# Reading a nanobody interface on a beta-hydroxyacyl-ACP dehydratase

A tryptophan marked one end of the site on this target, a beta-hydroxyacyl-ACP dehydratase from Chromatiaceae. It lay on a strand that ran on through alternating polar and hydrophobic residues, beside a helix. All structures and binding effects described here were computed, and none was measured in a laboratory.

Target sequence: MTQQASIKIPADHPAFTGHFPGRPILPGVVLLDEAARCIAGALSLGPEPLWEISRLKFLRPALPGDQLDLRWSTTAAGDIRFRIERAGEALAEGVLRDATP

Starting nanobody (VHH): QVQLVESGGGLVQPGRSLRLSCAASGYNFSNSIMAWYRQAPGKQRELVASIFSEDDPEYADSVKGRFTISRDNGKNTVYLQMNSLKPEDTAVYYCNVVIRWYWGQGTQVTVSS

Backbone model:
């Protein structure tokens, strides 16, 4: 079953302060953190899942003010396949697993 | 439990190099994103570099071309090679497992003449 959520990247996101004069971009690891928090919330996981990552690609950077679409599905084996898009263009994709004991 | 231990910091003159190491345990290191952050006095902690695989490291603009992140999954260790050090690189450097926010204790890097 494929699930969806929206992620808004505020123009004043703390990750932009002091790091990217002239051409602010969101670091890929911050984008992943936003997505993982969304997924954890939707699946009612605890506040700090122990994530394992078996696949990850950052294809395009997120920018201030972006409205992103997050899609994910859980396989029978318990892997979470996800994809983040901006207007149909992929920004990131990968596979997560909650390895919390 | 997750443990991260940074080492390799010290006092160096501008233009010199240091290599930081972070030894990790208590989780599946190979299936994680590892990152280096730094915090200078009076400033917020900032991302320096991150790595999932050798093909996709990410760097802050202020360190691109000077710093190199790498990892050795056989030793559960992530490294930060810091070349052409400047006084503005002075900070405590922290190792981090991304999206779990586990942090090491930090290692001090001081760059001064």
């Amino acid at each position: 079953m494929t699930q969806q959520a929206s992620i808004k990247i505020p123009a004043d996101h703390p990750a932009f302060t002091g790091h990217f004069p002239g051409r602010p971009i969101l670091p890929g690891v911050v984008l992943l953190d936003e997505a993982a928090r969304c997924i954890a919330g939707a699946l009612s996981l605890g506040p700090e899942p122990l994530w394992e990552i078996s696949r990850l690609k950052f294809l395009r950077p997120a920018l201030p003010g972006d409205q992103l679409d997050l899609r994910w599905s859980t396989t029978a084996a318990g892997d979470i396949r996800f994809r983040i898009e901006r207007a149909g263009e992929a920004l990131a994709e990968g596979v997560l697993r909650d390895a919390t004991p | 439990q997750v443990q991260l231990v940074e080492s390799g910091g010290g006092l160096v003159q501008p233009g010199r190099s240091l290599r930081l190491s972070c030894a990790a345990s208590g989780y599946n290191f190979s299936n994680s994103i590892m990152a280096w952050y730094r915090q200078a006095p009076g400033k917020q902690r900032e991302l320096v570099a991150s790595i999932f695989s050798e093909d996709d490291p990410e760097y802050a603009d202020s360190v691109k071309g000077r710093f190199t992140i790498s990892r050795d999954n056989g030793k559960n260790t992530v490294y930060l090679q810091m070349n052409s050090l400047k006084p503005e690189d002075t900070a405590v450097y922290y190792c981090n497992v991304v999206i779990r926010w586990y942090w090491g204790q930090g290692t001090q890097v001081t760059v001064s003449s």

Numbering runs sequentially along each chain and follows no antibody scheme. At the start, the binder's CDR1 and CDR2 lay against the target strand around I53, while CDR3 reached the helix and the target's W51. Each mutant was built on the best design so far, called the reference, and compared with it.

## CDR1 and CDR2 along the strand

Here N28D was predicted to lower binding sharply. The binder's N28, in CDR1, had rested against the target's E52, and the aspartate mutant could not be placed on the target with confidence. The two side chains are nearly the same shape, so the likely problem was a negative charge next to a glutamate.

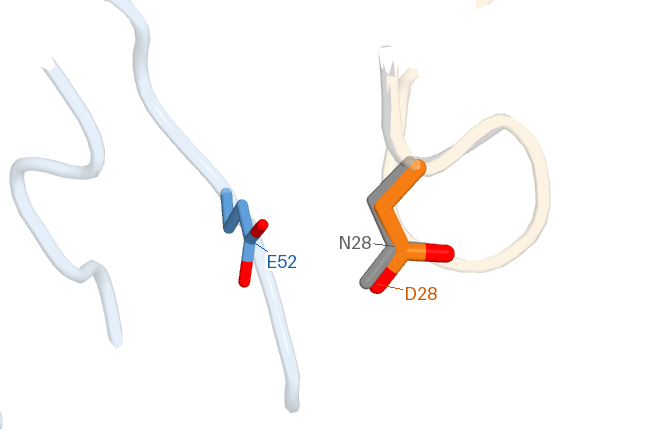
N28D beside the target's E52, with the mutant laid onto the earlier design's pose, the old side chain in gray, the new one in orange and target residues in blue. Only one of the repeated predictions is pictured each time, with dashes for its possible hydrogen bonds; a bond that most other predictions lack is treated as absent in the text.

The model suggested that D56L left affinity lower than before. Neither side chain at this CDR2 position held a lasting contact with the target. Elsewhere, the binder's I99 gained packing against the target's I53 while its N31 lost it, an exchange that did not clearly explain the drop.

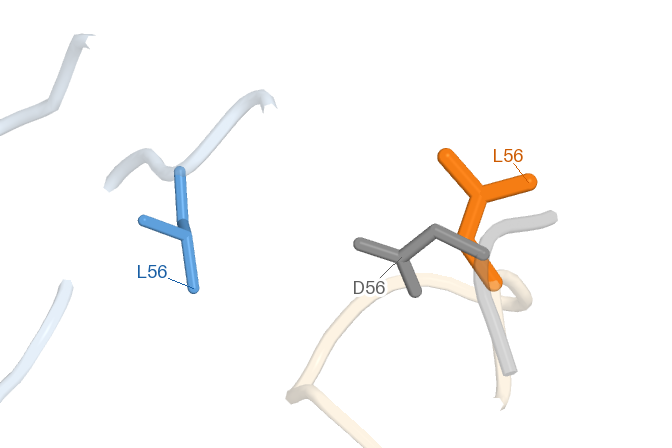
The binder's D56L change, shown with the target's L56.

With F52R, the binder likely ranked far below the reference. The CDR2 phenylalanine had covered the target's I53 and L56, and arginine gave no dependable pose. A flexible, charged side chain was probably a poor substitute for a flat ring on that hydrophobic surface.

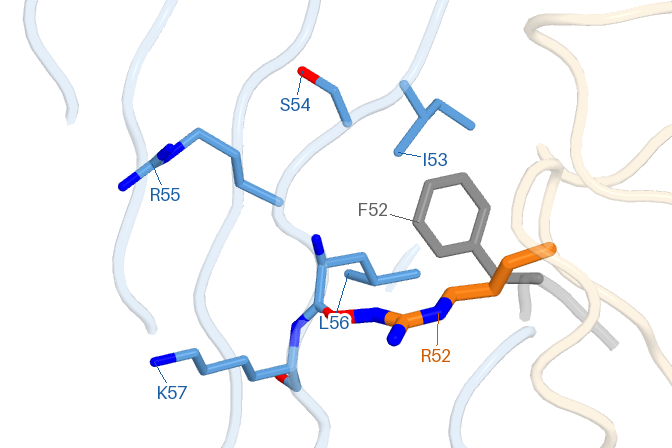
F52R alongside the target strand from I53 to K57.

Under F52Y, predicted affinity moved downward, though less steeply. Tyrosine kept the ring that had lain over the target's I53 and L56, yet the pose again became uncertain. The added hydroxyl may have lacked room or a hydrogen-bond partner.

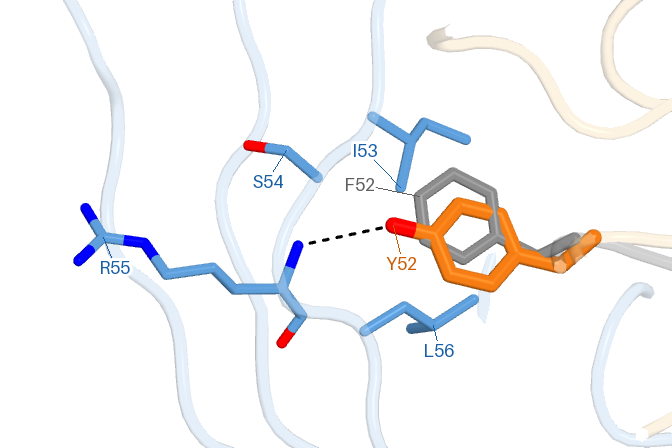
F52Y with the target's I53, S54, R55 and L56.

D56F brought a large fall in computed binding. The binder's aspartate had no stable target contact to lose, but the mutant had no reliable pose. Since both hydrophobic replacements fared poorly, D56 may have mattered for the shape or solvent exposure of CDR2.

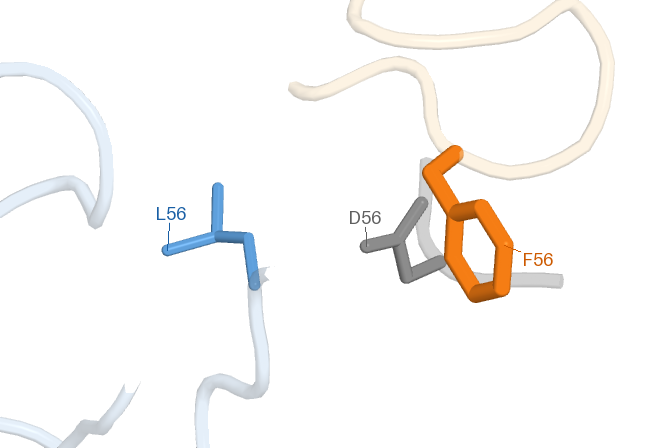
The binder's D56F change, shown with the target's L56.

The model put affinity after E58D much lower than before. The binder's E58, in CDR2, had hydrogen bonded to the backbone of the target's G28 in the helix, and the mutant's placement was doubtful. Aspartate keeps the charge but is one carbon shorter, so reach was probably what mattered.

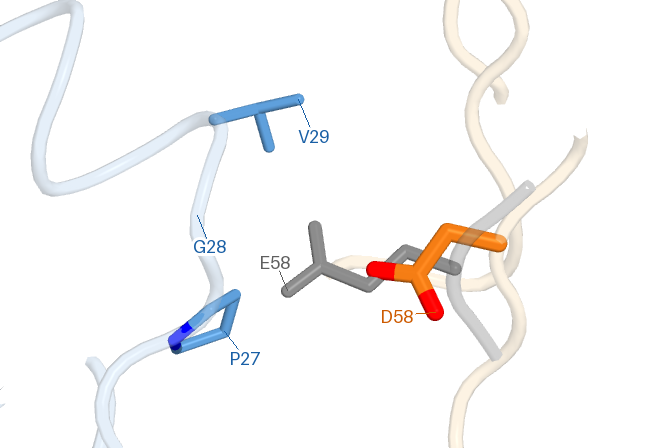
E58D near the target's P27, G28 and V29.

## CDR3 and CDR1 around the target's W51 and E52

With W101N, the binder likely ranked above the reference, and this change was carried forward. The CDR3 tryptophan had only grazed the target's R37, and asparagine merely brushed E48. The binder's I99 gained packing against the target's I53, and its R100 against W51, although its I33 lost V29. Removing a bulky, little-used ring may have let CDR3 settle closer.

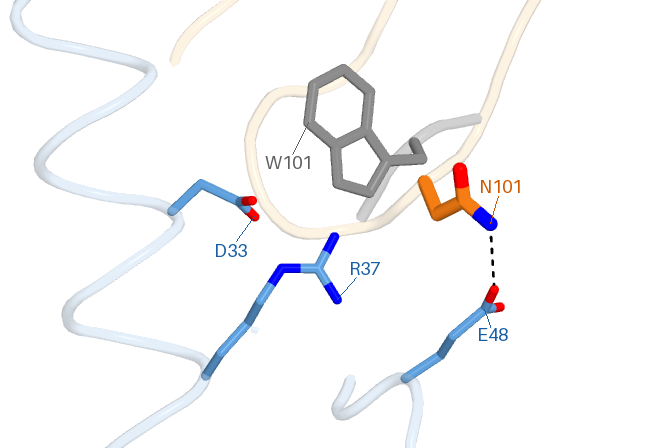
W101N with the target's D33, R37 and E48.

Under N28L, modelled affinity dropped a long way. The asparagine's contact with the target's E52 gave way to an uncertain pose. Leucine carries no charge, so repulsion could not account for both replacements at this position. A small, neutral amide seemed to suit either the glutamate or the fold of CDR1.

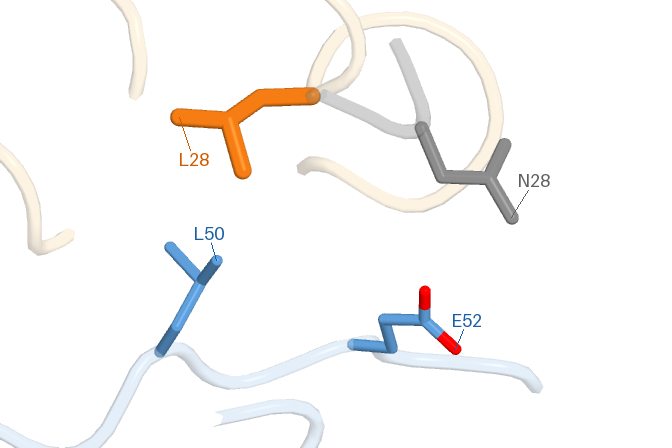
N28L beside the target's L50 and E52.

Here I99R cut predicted binding heavily. In the reference, this CDR3 isoleucine nestled among the target's L32, D33, A36, W51 and I53, between helix and strand. Arginine yielded no trustworthy pose. Even with D33 available as a charge partner, the mostly nonpolar pocket apparently could not accommodate a long, charged side chain.

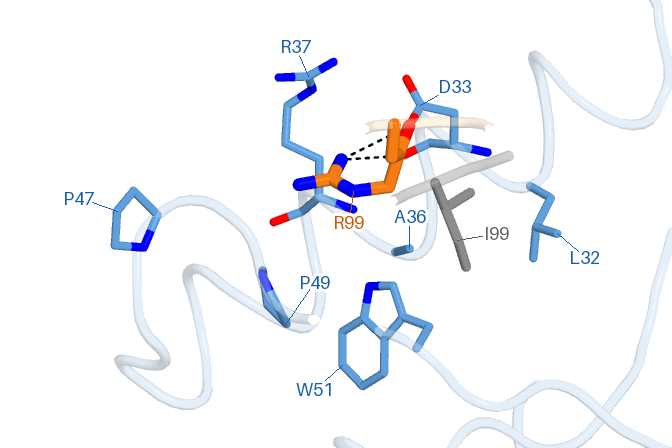
I99R among target residues including L32, D33, A36 and W51.

The model suggested that N31I left affinity far lower. The binder's N31, in CDR1, had touched the target's E52 and I53 and made a backbone-to-backbone hydrogen bond with I53. The mutant could not be positioned reliably. Isoleucine branches close to the main chain, which may have disturbed that bond, and it offered E52 nothing polar.

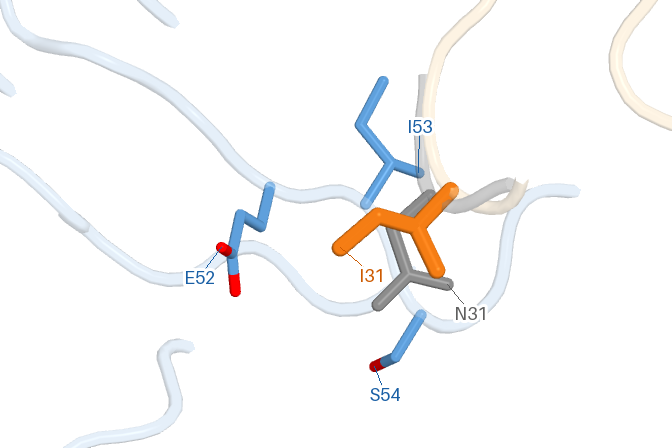
N31I against the target's E52, I53 and S54.

With N28D, now on the W101N background, the binder again likely ranked well below the reference. As before, asparagine had leaned on the target's E52 and aspartate produced no convincing pose. The altered CDR3 apparently did nothing to ease the pairing of like charges.

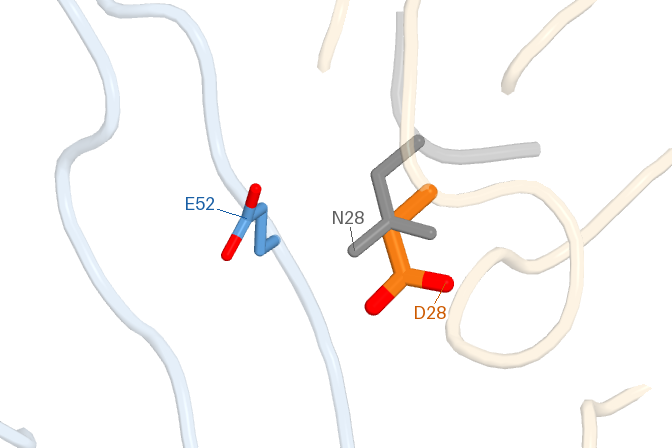
N28D on the W101N background, beside the target's E52.

## The face across helix and strand

Under I33Y, computed affinity fell steeply. The CDR1 isoleucine had contacted the target's L32, I53 and L56. Tyrosine kept L32 and L56 and reached V29 and F58, but gave up I53. The binder's Y102 also picked up the target's L50, while its E58 lost P27. The ring touched plenty of surface, but its bulk may have pushed the binder out of a better fit.

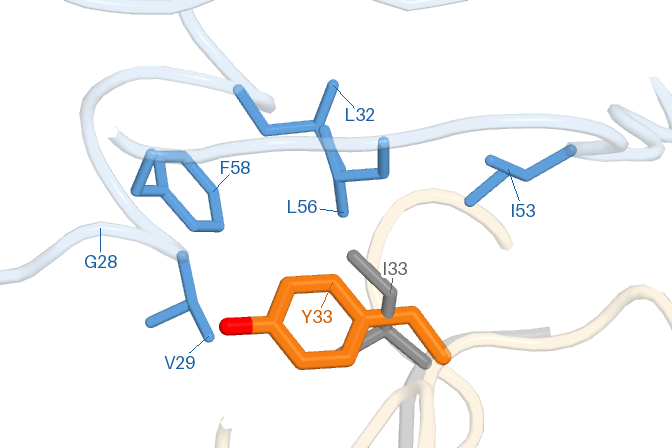
I33Y with the target's V29, L32, I53, L56 and F58.

Here S50D was predicted to weaken binding greatly. The binder's small CDR2 serine had sat against the target's V29, and aspartate left the pose unresolved. Burying a carboxylate against valine would strip away its water without supplying a partner, a plausible reason for the loss.

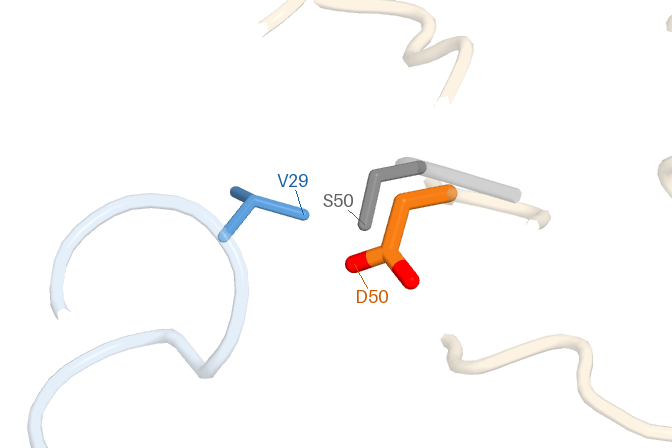
S50D next to the target's V29.

The model suggested that N31R left affinity higher than before, and the mutant became the reference. Arginine kept the asparagine's contacts with the target's E52 and I53, including the backbone hydrogen bond, and added a salt bridge to E52. The binder's F52 also gained the target's S54. Unlike isoleucine, arginine is unbranched near the backbone and complements glutamate, which apparently outweighed its closeness to the target's positive R97.

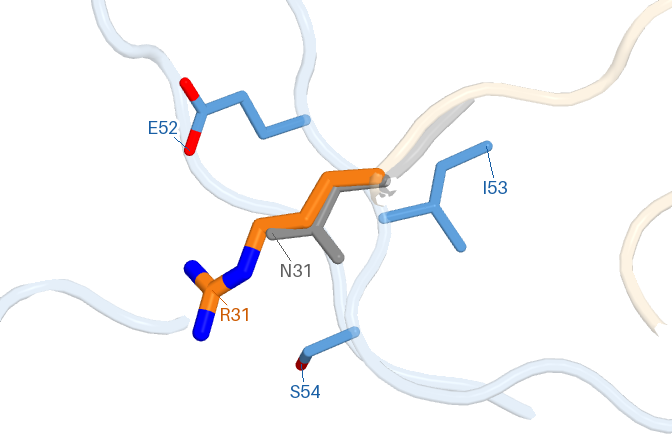
N31R against the target's E52, I53 and S54.

With I33V, the binder likely ranked above the reference, so this change was kept too. Isoleucine had by then been touching the target's I53 and L56, whereas valine touched only I53. The contacts alone did not explain a gain. Taken with the tyrosine result, it suggested a tight space where a smaller side chain let the surrounding surfaces meet more comfortably.

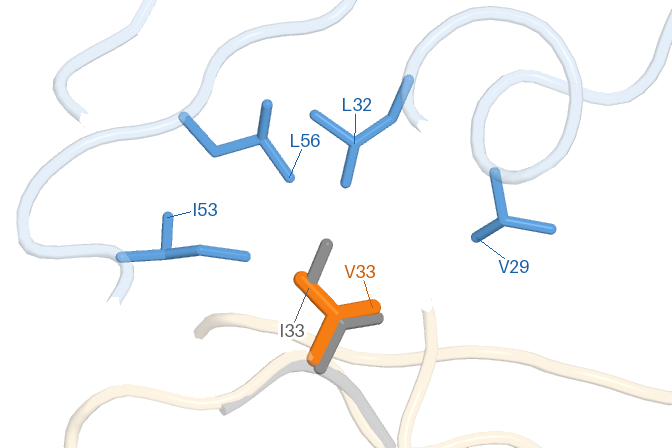
I33V with the target's V29, L32, I53 and L56.

Under V98G, predicted affinity hardly moved, and the reference stayed as it was. The CDR3 valine had pressed on the target's V29, which glycine only skimmed. The binder's V33 and S50 took up contact with V29, while its I99 lost A36. Those neighbors may have compensated for the missing side chain.

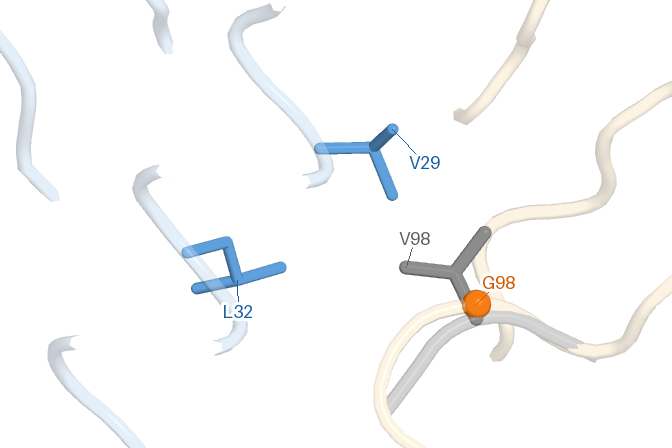
V98G near the target's V29 and L32.

Here S32I lowered computed binding. The CDR1 serine had made only glancing contact with the target's I53, and isoleucine did no more with W51. The binder's E58 gained a hydrogen bond to the backbone of the target's V29, but its N28 came away from E52. The larger side chain may have shifted CDR1 without adding useful packing.

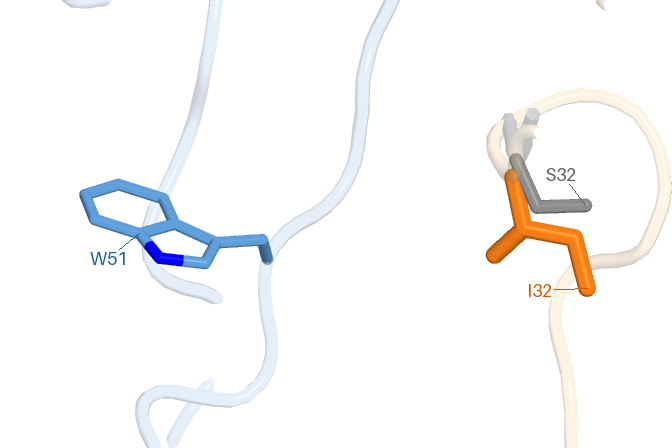
The binder's S32I change, shown with the target's W51.

The model suggested that I99L left affinity about where it was, and the change was not adopted. Leucine met the same target residues as isoleucine, namely L32, D33, A36, W51 and I53, though the binder's R100 slipped off W51. In contrast to arginine, another aliphatic side chain of this size seemed to fill the pocket adequately.

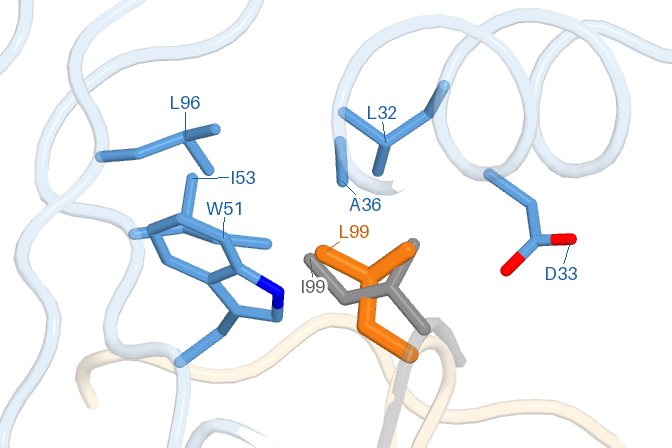
I99L among the target's L32, D33, A36, W51, I53 and L96.

With F52L, the binder likely ranked below the reference. Phenylalanine had spanned the target's I53, S54, R55 and L56, and leucine lost S54. New hydrogen bonds, from the binder's N28 to the target's E52 and from its E58 to the backbone of V29, did not make up the difference. Along with the arginine and tyrosine results, this pointed to a preference for a broad, wholly nonpolar ring.

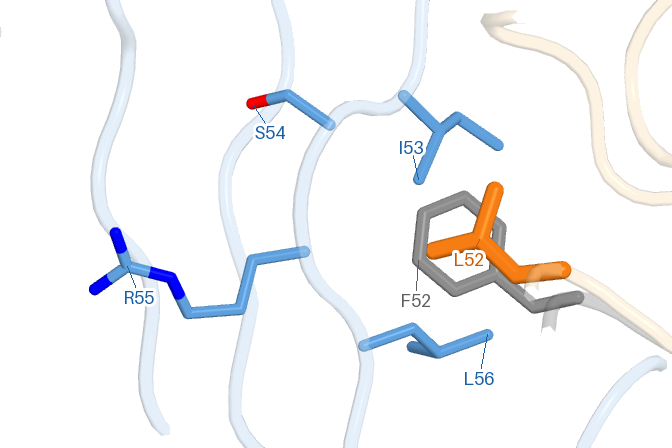
F52L along the target's I53, S54, R55 and L56.

## What the target asked of a binder

The best design combined W101N, N31R and I33V. It was predicted to bind far better than the starting nanobody, and its interface was modelled with confidence.

Final sequence: QVQLVESGGGLVQPGRSLRLSCAASGYNFSRSVMAWYRQAPGKQRELVASIFSEDDPEYADSVKGRFTISRDNGKNTVYLQMNSLKPEDTAVYYCNVVIRNYWGQGTQVTVSS

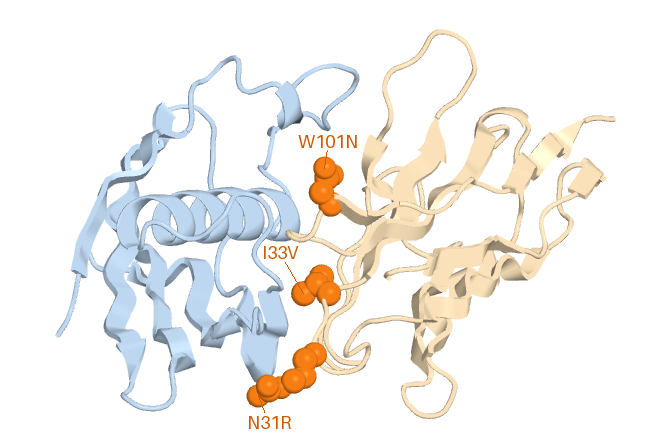
The whole final complex, with the target in pale blue, the binder in pale orange and the side chains that differ from the start as orange spheres.

The predictions favored hydrophobic packing sized closely to the surface. That meant phenylalanine at binder position 52 over the target's I53 to L56, a compact valine at 33 against I53, and isoleucine or leucine at 99 in the pocket beside W51. The binder's L47 covered the target's P27 and V29, and its R100 lay against L50 and W51, though neither was varied.

Around that packing, they favored specific polar partners. Arginine at binder position 31 paired with the target's E52 while preserving the backbone bond to I53, and asparagine at 28 sat beside the same glutamate. The full length of glutamate at 58 reached the backbone of the target's G28. Asparagine was preferred to tryptophan at 101, while 98 tolerated losing its side chain.

The predictions disfavored new negative charge next to the target's E52 or V29, arginine at binder positions 52 and 99, and extra bulk at 32 and 33. They also disfavored the hydrophobic replacements tried at 28, 31 and 56, where polar side chains consistently fared better.